Researcher: The target is a Streptomyces STAS domain-containing protein: MSYDQPRIEVLLDQDEVRVVVLSGEFDIDNVEPVREVLTAAARDGVRRVVDVTRLVFADSSLLTTLLASRRDGPLVLAGPVPPQFAQLLRLSSAESVLEIAPTLDDARSFRPSPRRDP

The starting binder is a nanobody: QVQLVESGGGLVQAGGSLRLSCAASRSDFRFPLMGWYRQAPGKQRELVADILNLGFTNYADSVKGRFTIARDNAKNTAYLQMNSLKPEDTAVYYCNALDVRDGGRDLWGQGTQVTVSS

A model of the two together, with the target as the first chain:
């Protein structure tokens, strides 16, 4: 079994939450399907959780895909965040703008912030 | 409040060059991700290029090798150097920045027109 092989698993919707599990290594050559499944989830109106606990490596293409996907609706990462990806988040300051829950269960329970009103 | 102000658009002949700038109205904001999108008449808005504050860049296939994105983190300014322009590049170009405040919020400029004549 190769730990480097990229894998995207979309779990069955539960309580209007769709969990996308990312495993292995992601870069520009394999990140497009991540964008596609997240866009589809947003179109379907489900709350979106990305489980990042099994990432071995992620470059800027995955990070920018996750950051950009927030335009389509709320997005929560389920941790613990692996060390390589945690460092990328910290160095980019993305840790401040991505909602990261300590566990999958916490992420499933997360409620997005209310719409900002004047 | 912070605003993004684009400049550098205009009319240029095919094969020519333009340099777009996007400056934030305040330098004390942090933007993990800045980028450029474009929208031509009758088409959907599309990503042109983006850049993380760490310097990692991504480009649309249609502009690779011709466009270069850069940023000056101290000035909260992004630049798009557009070379070898084609009529197909004609569009309104919008600056985008992901603001770290309030848990993350996308800011958009008002847009600058780029017109490439044949």
């Amino acid at each position: 079994m190769s730990y480097d092989q990229p894998r995207i698993e979309v779990l069955l919707d539960q309580d209007e939450v769709r969990v996308v599990v990312l495993s292995g290594e992601f870069d520009i050559d394999n990140v497009e399907p991540v964008r596609e499944v997240l866009t589809a989830a947003a179109r379907d109106g489900v709350r979106r959780v990305v489980d990042v606990t099994r990432l071995v490596f992620a470059d800027s293409s995955l990070l920018t895909t996750l950051l950009a996907s927030r335009r389509d609706g709320p997005l929560v990462l389920a941790g613990p965040v692996p060390p390589q990806f945690a460092q990328l988040l910290r160095l980019s300051s993305a840790e401040s703008v991505l909602e990261i829950a300590p566990t999958l269960d916490d992420a499933r329970s997360f409620r997005p912030s209310p719409r900002r009103d004047p | 409040q912070v605003q993004l102000v684009e400049s550098g658009g205009g009319l240029v002949q095919a094969g020519g060059s333009l340099r777009l700038s996007c400056a934030a109205s305040r330098s004390d904001f942090r933007f993990p991700l800045m980028g450029w999108y474009r929208q031509a008449p009758g088409k959907q808005r599309e990503l042109v290029a983006d850049i993380l504050n760490l310097g990692f860049t991504n480009y649309a296939d249609s502009v690779k090798g011709r466009f270069t994105i850069a940023r000056d983190n101290a000035k909260n300014t992004a630049y798009l150097q557009m070379n070898s322009l084609k009529p197909e590049d004609t569009a309104v170009y919008y600056c985008n920045a992901l603001d770290v405040r309030d848990g993350g919020r996308d800011l958009w400029g008002q847009g600058t027109q780029v017109t490439v004549s044949s």

Where do they meet?

Modeller: Nothing here is measured in a lab; structures and outcomes are both computed. Numbering runs sequentially along each chain, without an antibody scheme. The site is mostly helical, with target Leu63, Leu67, Leu91 and Val97 offering hydrophobic surface alongside Arg70 and Arg71. All three binder CDR loops take part, and framework Tyr37 and Trp108 rest against target Arg71.

Researcher: CDR1's Pro32 rests on target Ser93. What is the predicted effect of Pro32 to Ser?

Modeller: Decline. No reliable bound arrangement emerges. Serine may lack the nonpolar bulk this position needs.

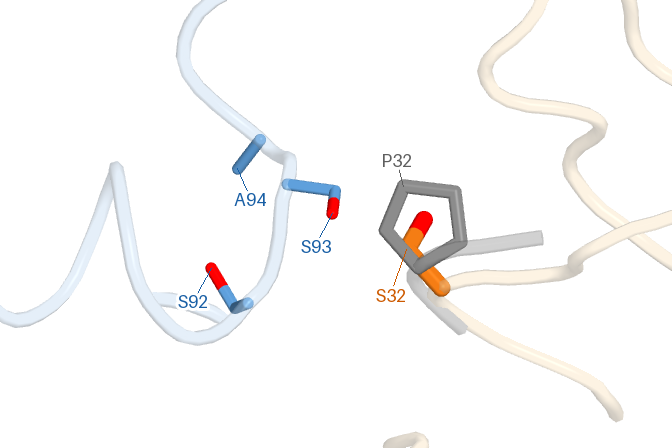
Pro32 to Ser, with the old side chain gray, the new orange, and target Ser92, Ser93 and Ala94 blue. The close-ups each come from a single predicted structure, whose polar contacts are dashed; only those that persist from model to model count as bonds in the text.

Researcher: Binder Leu33 contacts target Thr64 and Leu67, while CDR3's Arg105 grazes target Arg70 and Arg116. Is Leu33 to Arg with Arg105 to Trp an upgrade or a downgrade?

Modeller: A predicted downgrade, with uncertain placement. A charge beside target Leu67 could be costly, though either mutation may be responsible.

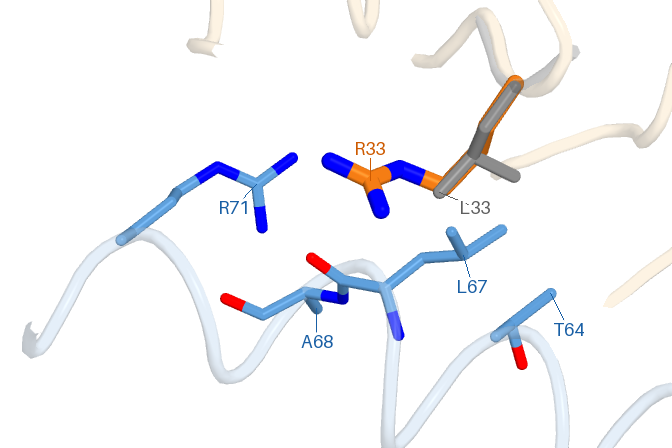
Leu33 to Arg, overlaid near target Thr64 and Leu67.

Researcher: CDR3's Asp106 lies against target Arg71. How does Asp106 to Gln compare?

Modeller: It is predicted to outperform the start and is carried forward. Gln106 keeps that contact and hydrogen-bonds to target Arg70's backbone, perhaps thanks to its longer reach and amide donor. Binder Pro32 also gains contact with target Val97.

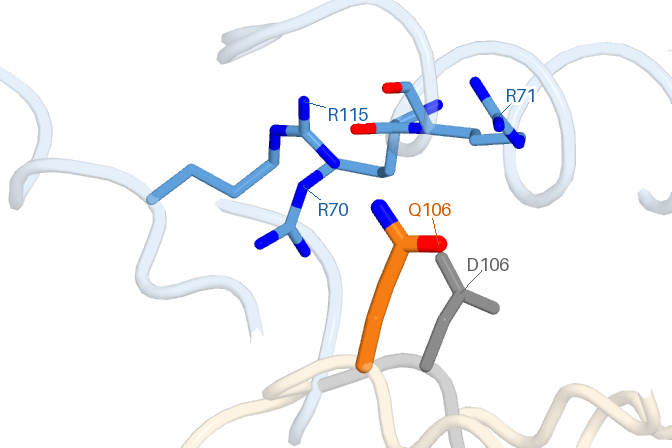
Asp106 to Gln near target Arg70 and Arg71.

Researcher: CDR2's Leu52 touches target Ser60 and Leu63, and binder Gln106 makes that backbone bond. Does Leu52 to Tyr with Gln106 to Asn bind better or less well?

Modeller: Much less well in the prediction, with no convincing fit. Tyrosine may crowd the helix, and the shorter asparagine may miss the bond.

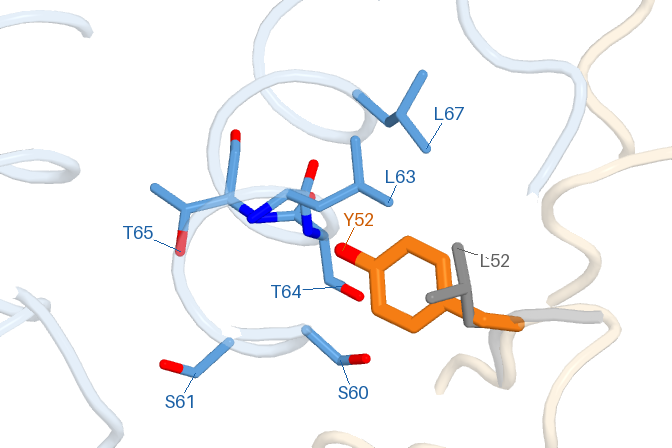
Leu52 to Tyr, overlaid near target Ser60 and Leu63.

Researcher: Binder Arg30 now only brushes target Ser93, and Gly104 skims target Arg70, Ser96 and Val97. What happens with Arg30 to Thr and Gly104 to Asn?

Modeller: Predicted binding gets far weaker, and the docking is unreliable. Such light contacts do not explain the loss.

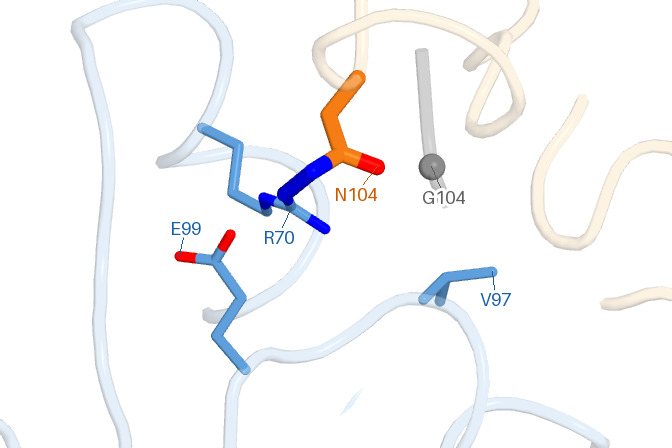
Gly104 to Asn near target Arg70, Val97 and Glu99.

Researcher: Binder Leu52 meets target Ser60 and Leu63, and Phe56 covers target Ile28, Ser60, Ser61 and Thr64. Briefly, what follows from Leu52 to Ala with Phe56 to Lys?

Modeller: A large predicted decline, without a dependable complex. Together they probably strip CDR2 of much of its hydrophobic packing.

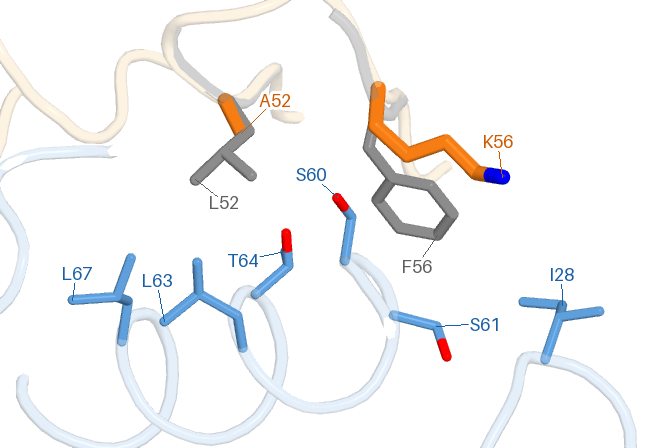
Leu52 to Ala and Phe56 to Lys, overlaid near target Ile28, Ser60 and Leu63.

Researcher: CDR3's Leu98 leans on target Leu67. Is Leu98 to Val a step up or down?

Modeller: A big step down in predicted binding, leaving the placement unresolved. The shorter valine may not reach that leucine.

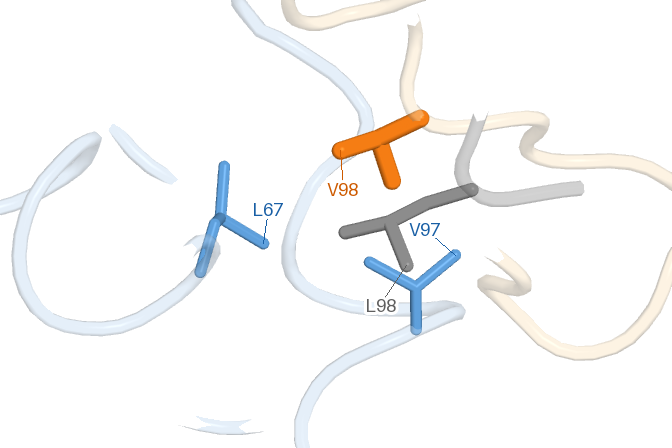
Leu98 to Val near target Leu67 and Val97.

Researcher: Binder Pro32 sits against target Val97. How does Pro32 to Val compare with the best design so far?

Modeller: It is expected to underperform badly, and no clear binding mode appears. Proline's ring may help shape CDR1 in this setting.

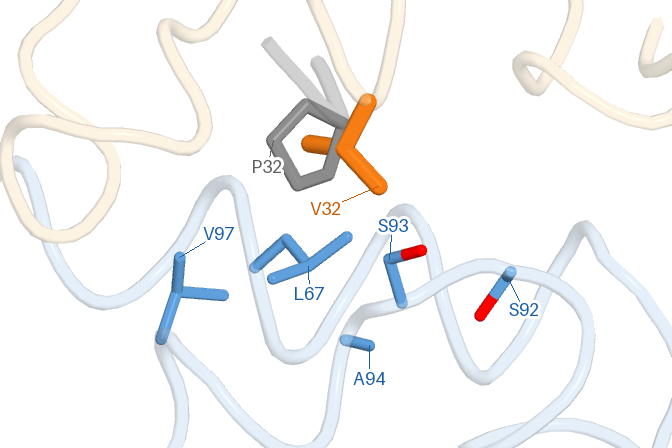
Pro32 to Val near target Leu67, Ser92 and Val97.

Researcher: Binder Leu52 still touches target Ser60 and Leu63, and Asn53 hydrogen-bonds to target Ser92's backbone. Does Leu52 to Phe with Asn53 to Ser bind better or less well?

Modeller: Far less well, by prediction, with no trustworthy geometry. The ring may be too bulky, or serine too short for the bond.

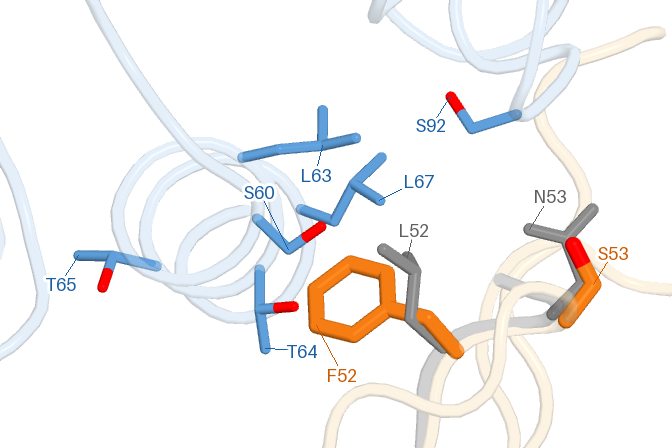
Leu52 to Phe and Asn53 to Ser, overlaid near target Leu63 and Ser92.

Researcher: Binder Pro32 contacts target Val97, and Leu98 contacts target Leu67. What happens with Pro32 to Val plus Leu98 to Thr?

Modeller: Predicted binding improves, and both are kept. The positions trade partners: Val32 meets target Leu67 and Ser92, while Thr98 takes target Val97. Binder Val100's backbone also gains a hydrogen bond to target Ser96. Since Val32 fares badly alongside Leu98, the two positions seem to work as a pair.

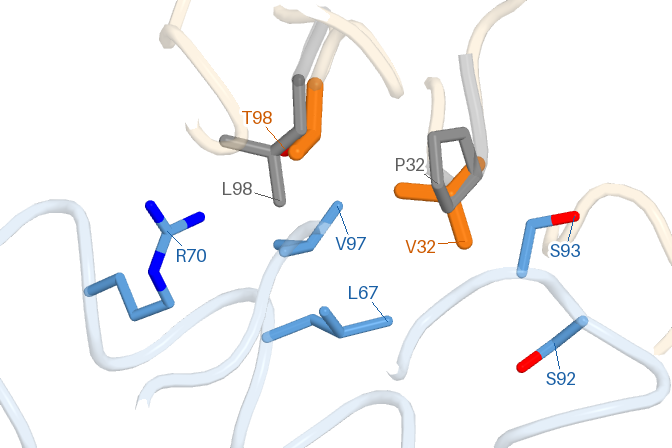
Pro32 to Val and Leu98 to Thr near target Leu67, Ser92 and Val97.

Researcher: CDR1's Phe29 has no lasting target contact, and binder Gln106 now just grazes target Leu67 and Arg70. What is predicted for Phe29 to Val with Gln106 to Asp?

Modeller: Improvement, so both stay. The restored Asp106 forms a salt bridge with target Arg70, plausibly worth more than glutamine's faded contact. Val29 makes no consistent contact but could contribute indirectly.

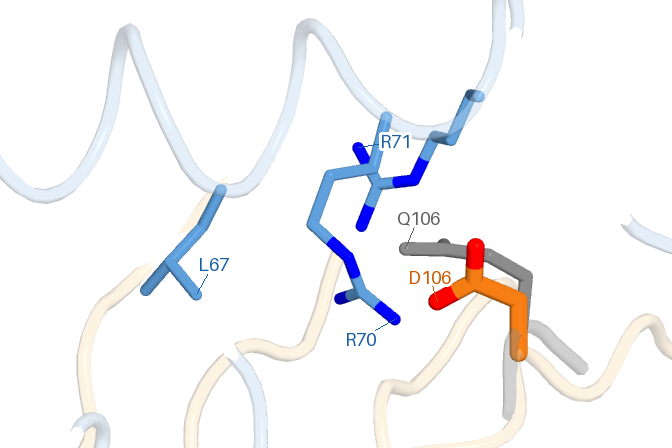
Gln106 to Asp near target Leu67, Arg70 and Arg71.

Researcher: Binder Thr98 touches target Val97, and Gly104's backbone hydrogen-bonds to target Arg70. Is Thr98 to Val with Gly104 to Ala an upgrade or a downgrade?

Modeller: A predicted downgrade. Val98 keeps the contact, while binder Ala104 and Asp102 engage target Arg116. However, binder Leu33 loses target Ala68, and Val100 loses target Val97. The lost packing may outweigh the gains.

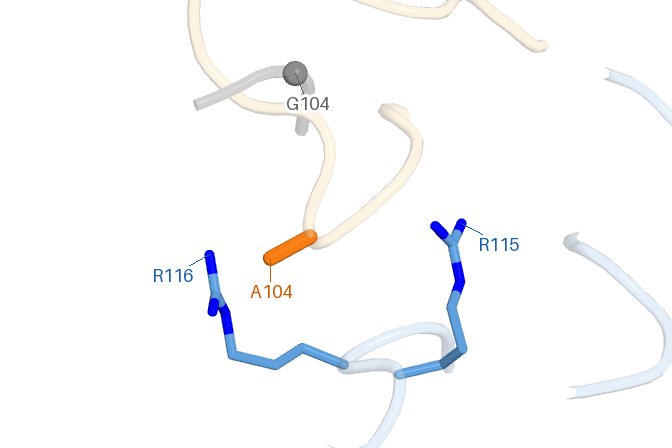
Gly104 to Ala, overlaid near target Arg115 and Arg116.

Researcher: Binder Val32 meets target Leu67 and Ser92, and CDR3's Asn96 hydrogen-bonds to target Arg71. How does Val32 to Tyr with Asn96 to Tyr compare?

Modeller: This candidate is predicted to fall far below the best design so far, with no settled position. Two large rings may not fit, and asparagine's bond is probably lost.

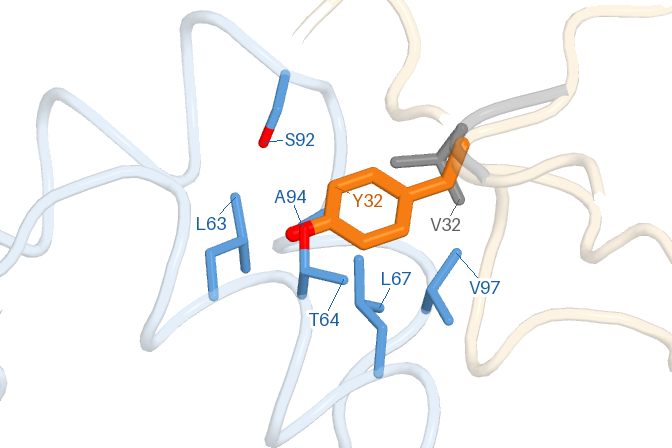
Val32 to Tyr, overlaid near target Leu67 and Ser92.

Researcher: CDR2's Leu54 covers target Leu91 and Ser92, and CDR3's Val100 touches target Val97. Does Leu54 to Ser with Val100 to Gln bind better or less well?

Modeller: Less well, as modelled. Ser54 only brushes target Ser92, while Gln100 lies against target Ser93 and bonds through its backbone to target Ser96. Binder Val32 also loses its packing. Polar replacements probably serve these hydrophobic spots poorly.

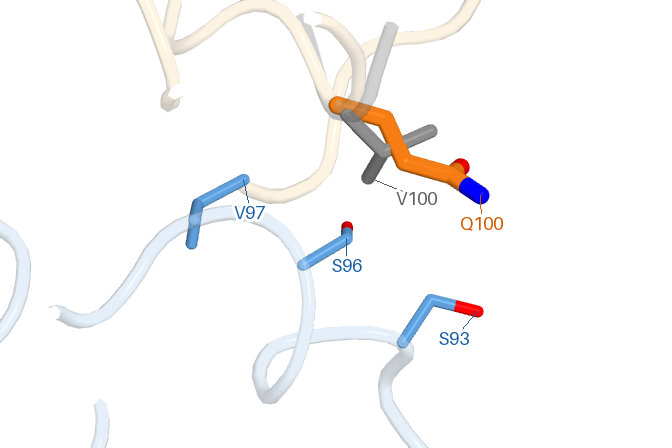
Val100 to Gln near target Ser93, Ser96 and Val97.

Researcher: CDR3's Gly103 skims target Ser96, and Gly104's backbone bonds to target Arg70. What happens with Gly103 to Pro and Gly104 to Asp?

Modeller: Predicted binding improves, and both are carried forward. Pro103 rests on target Val97, and its backbone hydrogen-bonds to target Arg70. Asp104 forms a salt bridge with that arginine and a backbone bond with target Arg116. A stiffer loop and the added charge pair may outweigh repulsion from nearby target Glu99.

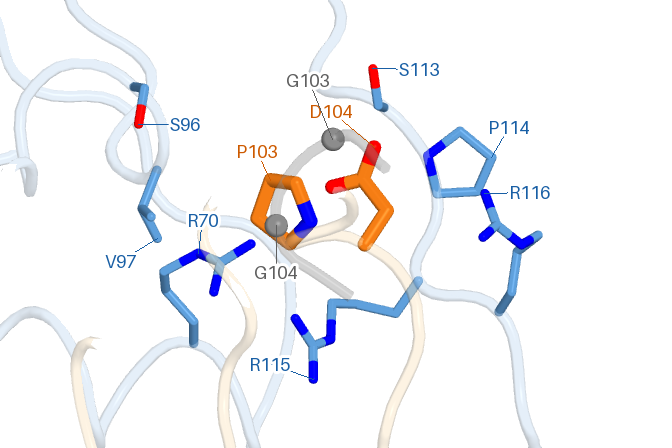
Gly103 to Pro and Gly104 to Asp, overlaid near target Arg70, Val97 and Arg116.

Researcher: Binder Asn53 bonds to target Ser92's backbone, and Thr98 contacts target Val97. Briefly, what follows from Asn53 to Val with Thr98 to Ser?

Modeller: A large predicted decline. Val53 touches target Ser92, but its side chain cannot hydrogen-bond. Ser98 keeps target Val97 and bonds to target Arg70, while binder Asp104 loses its salt bridge and Val32 leaves target Leu67. These losses together may explain the drop.

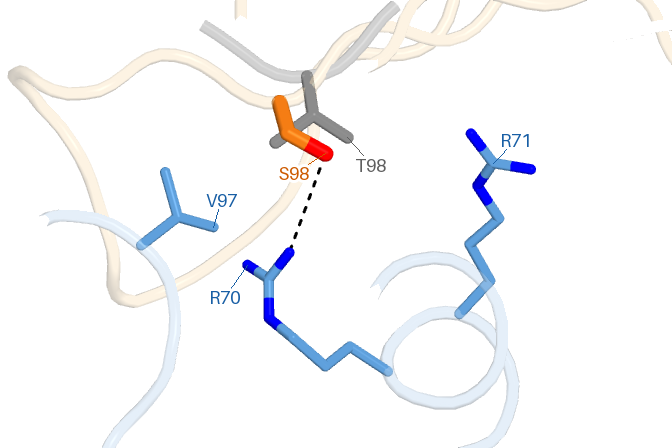
Thr98 to Ser near target Arg70, Arg71 and Val97.

Researcher: Which candidate is best overall?

Modeller: The one carrying Val29, Val32, Thr98, Pro103 and Asp104. It is predicted to bind far better than the start, with moderate confidence in its interface. Its sequence is: QVQLVESGGGLVQAGGSLRLSCAASRSDVRFVLMGWYRQAPGKQRELVADILNLGFTNYADSVKGRFTIARDNAKNTAYLQMNSLKPEDTAVYYCNATDVRDPDRDLWGQGTQVTVSS

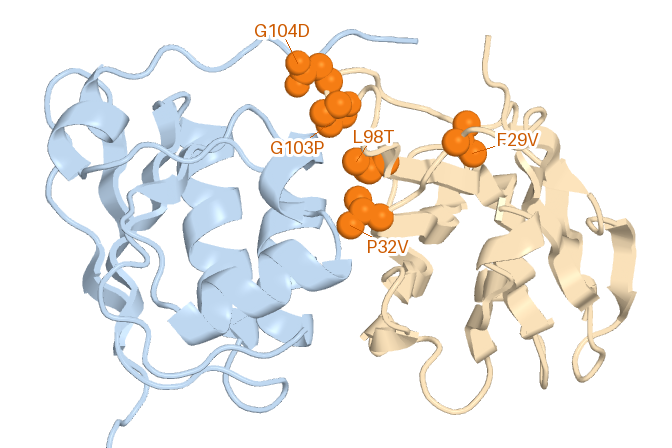
The final complex, with the target pale blue, the binder pale orange, and side chains that differ from the start as orange spheres.

Researcher: What does this target want from a binder?

Modeller: The predictions favor fitted hydrophobic packing: binder Val32 and Leu33 on target Leu67, Leu52 on target Leu63, Leu54 on target Leu91, and Phe56 over target Ser60 and Thr64. Binder Thr98, Val100 and Pro103 gather around target Val97, with Val32 favored alongside Thr98 but not Leu98.

They also favor polar partners around that patch: binder Asn53 for target Ser92's backbone, and binder Tyr37 and Asn96 for target Arg71. An acidic CDR3 suits the other arginines, with binder Asp102, Asp104 and Asp106 finally pairing with target Arg116, Arg70 and Arg115, respectively.

They disfavor candidates with aromatic rings at binder positions 32, 52 or 96, charged or polar replacements at 33, 54, 56 or 100, or loss of Asn53. Those warnings come from paired mutations, so each one's individual share remains uncertain.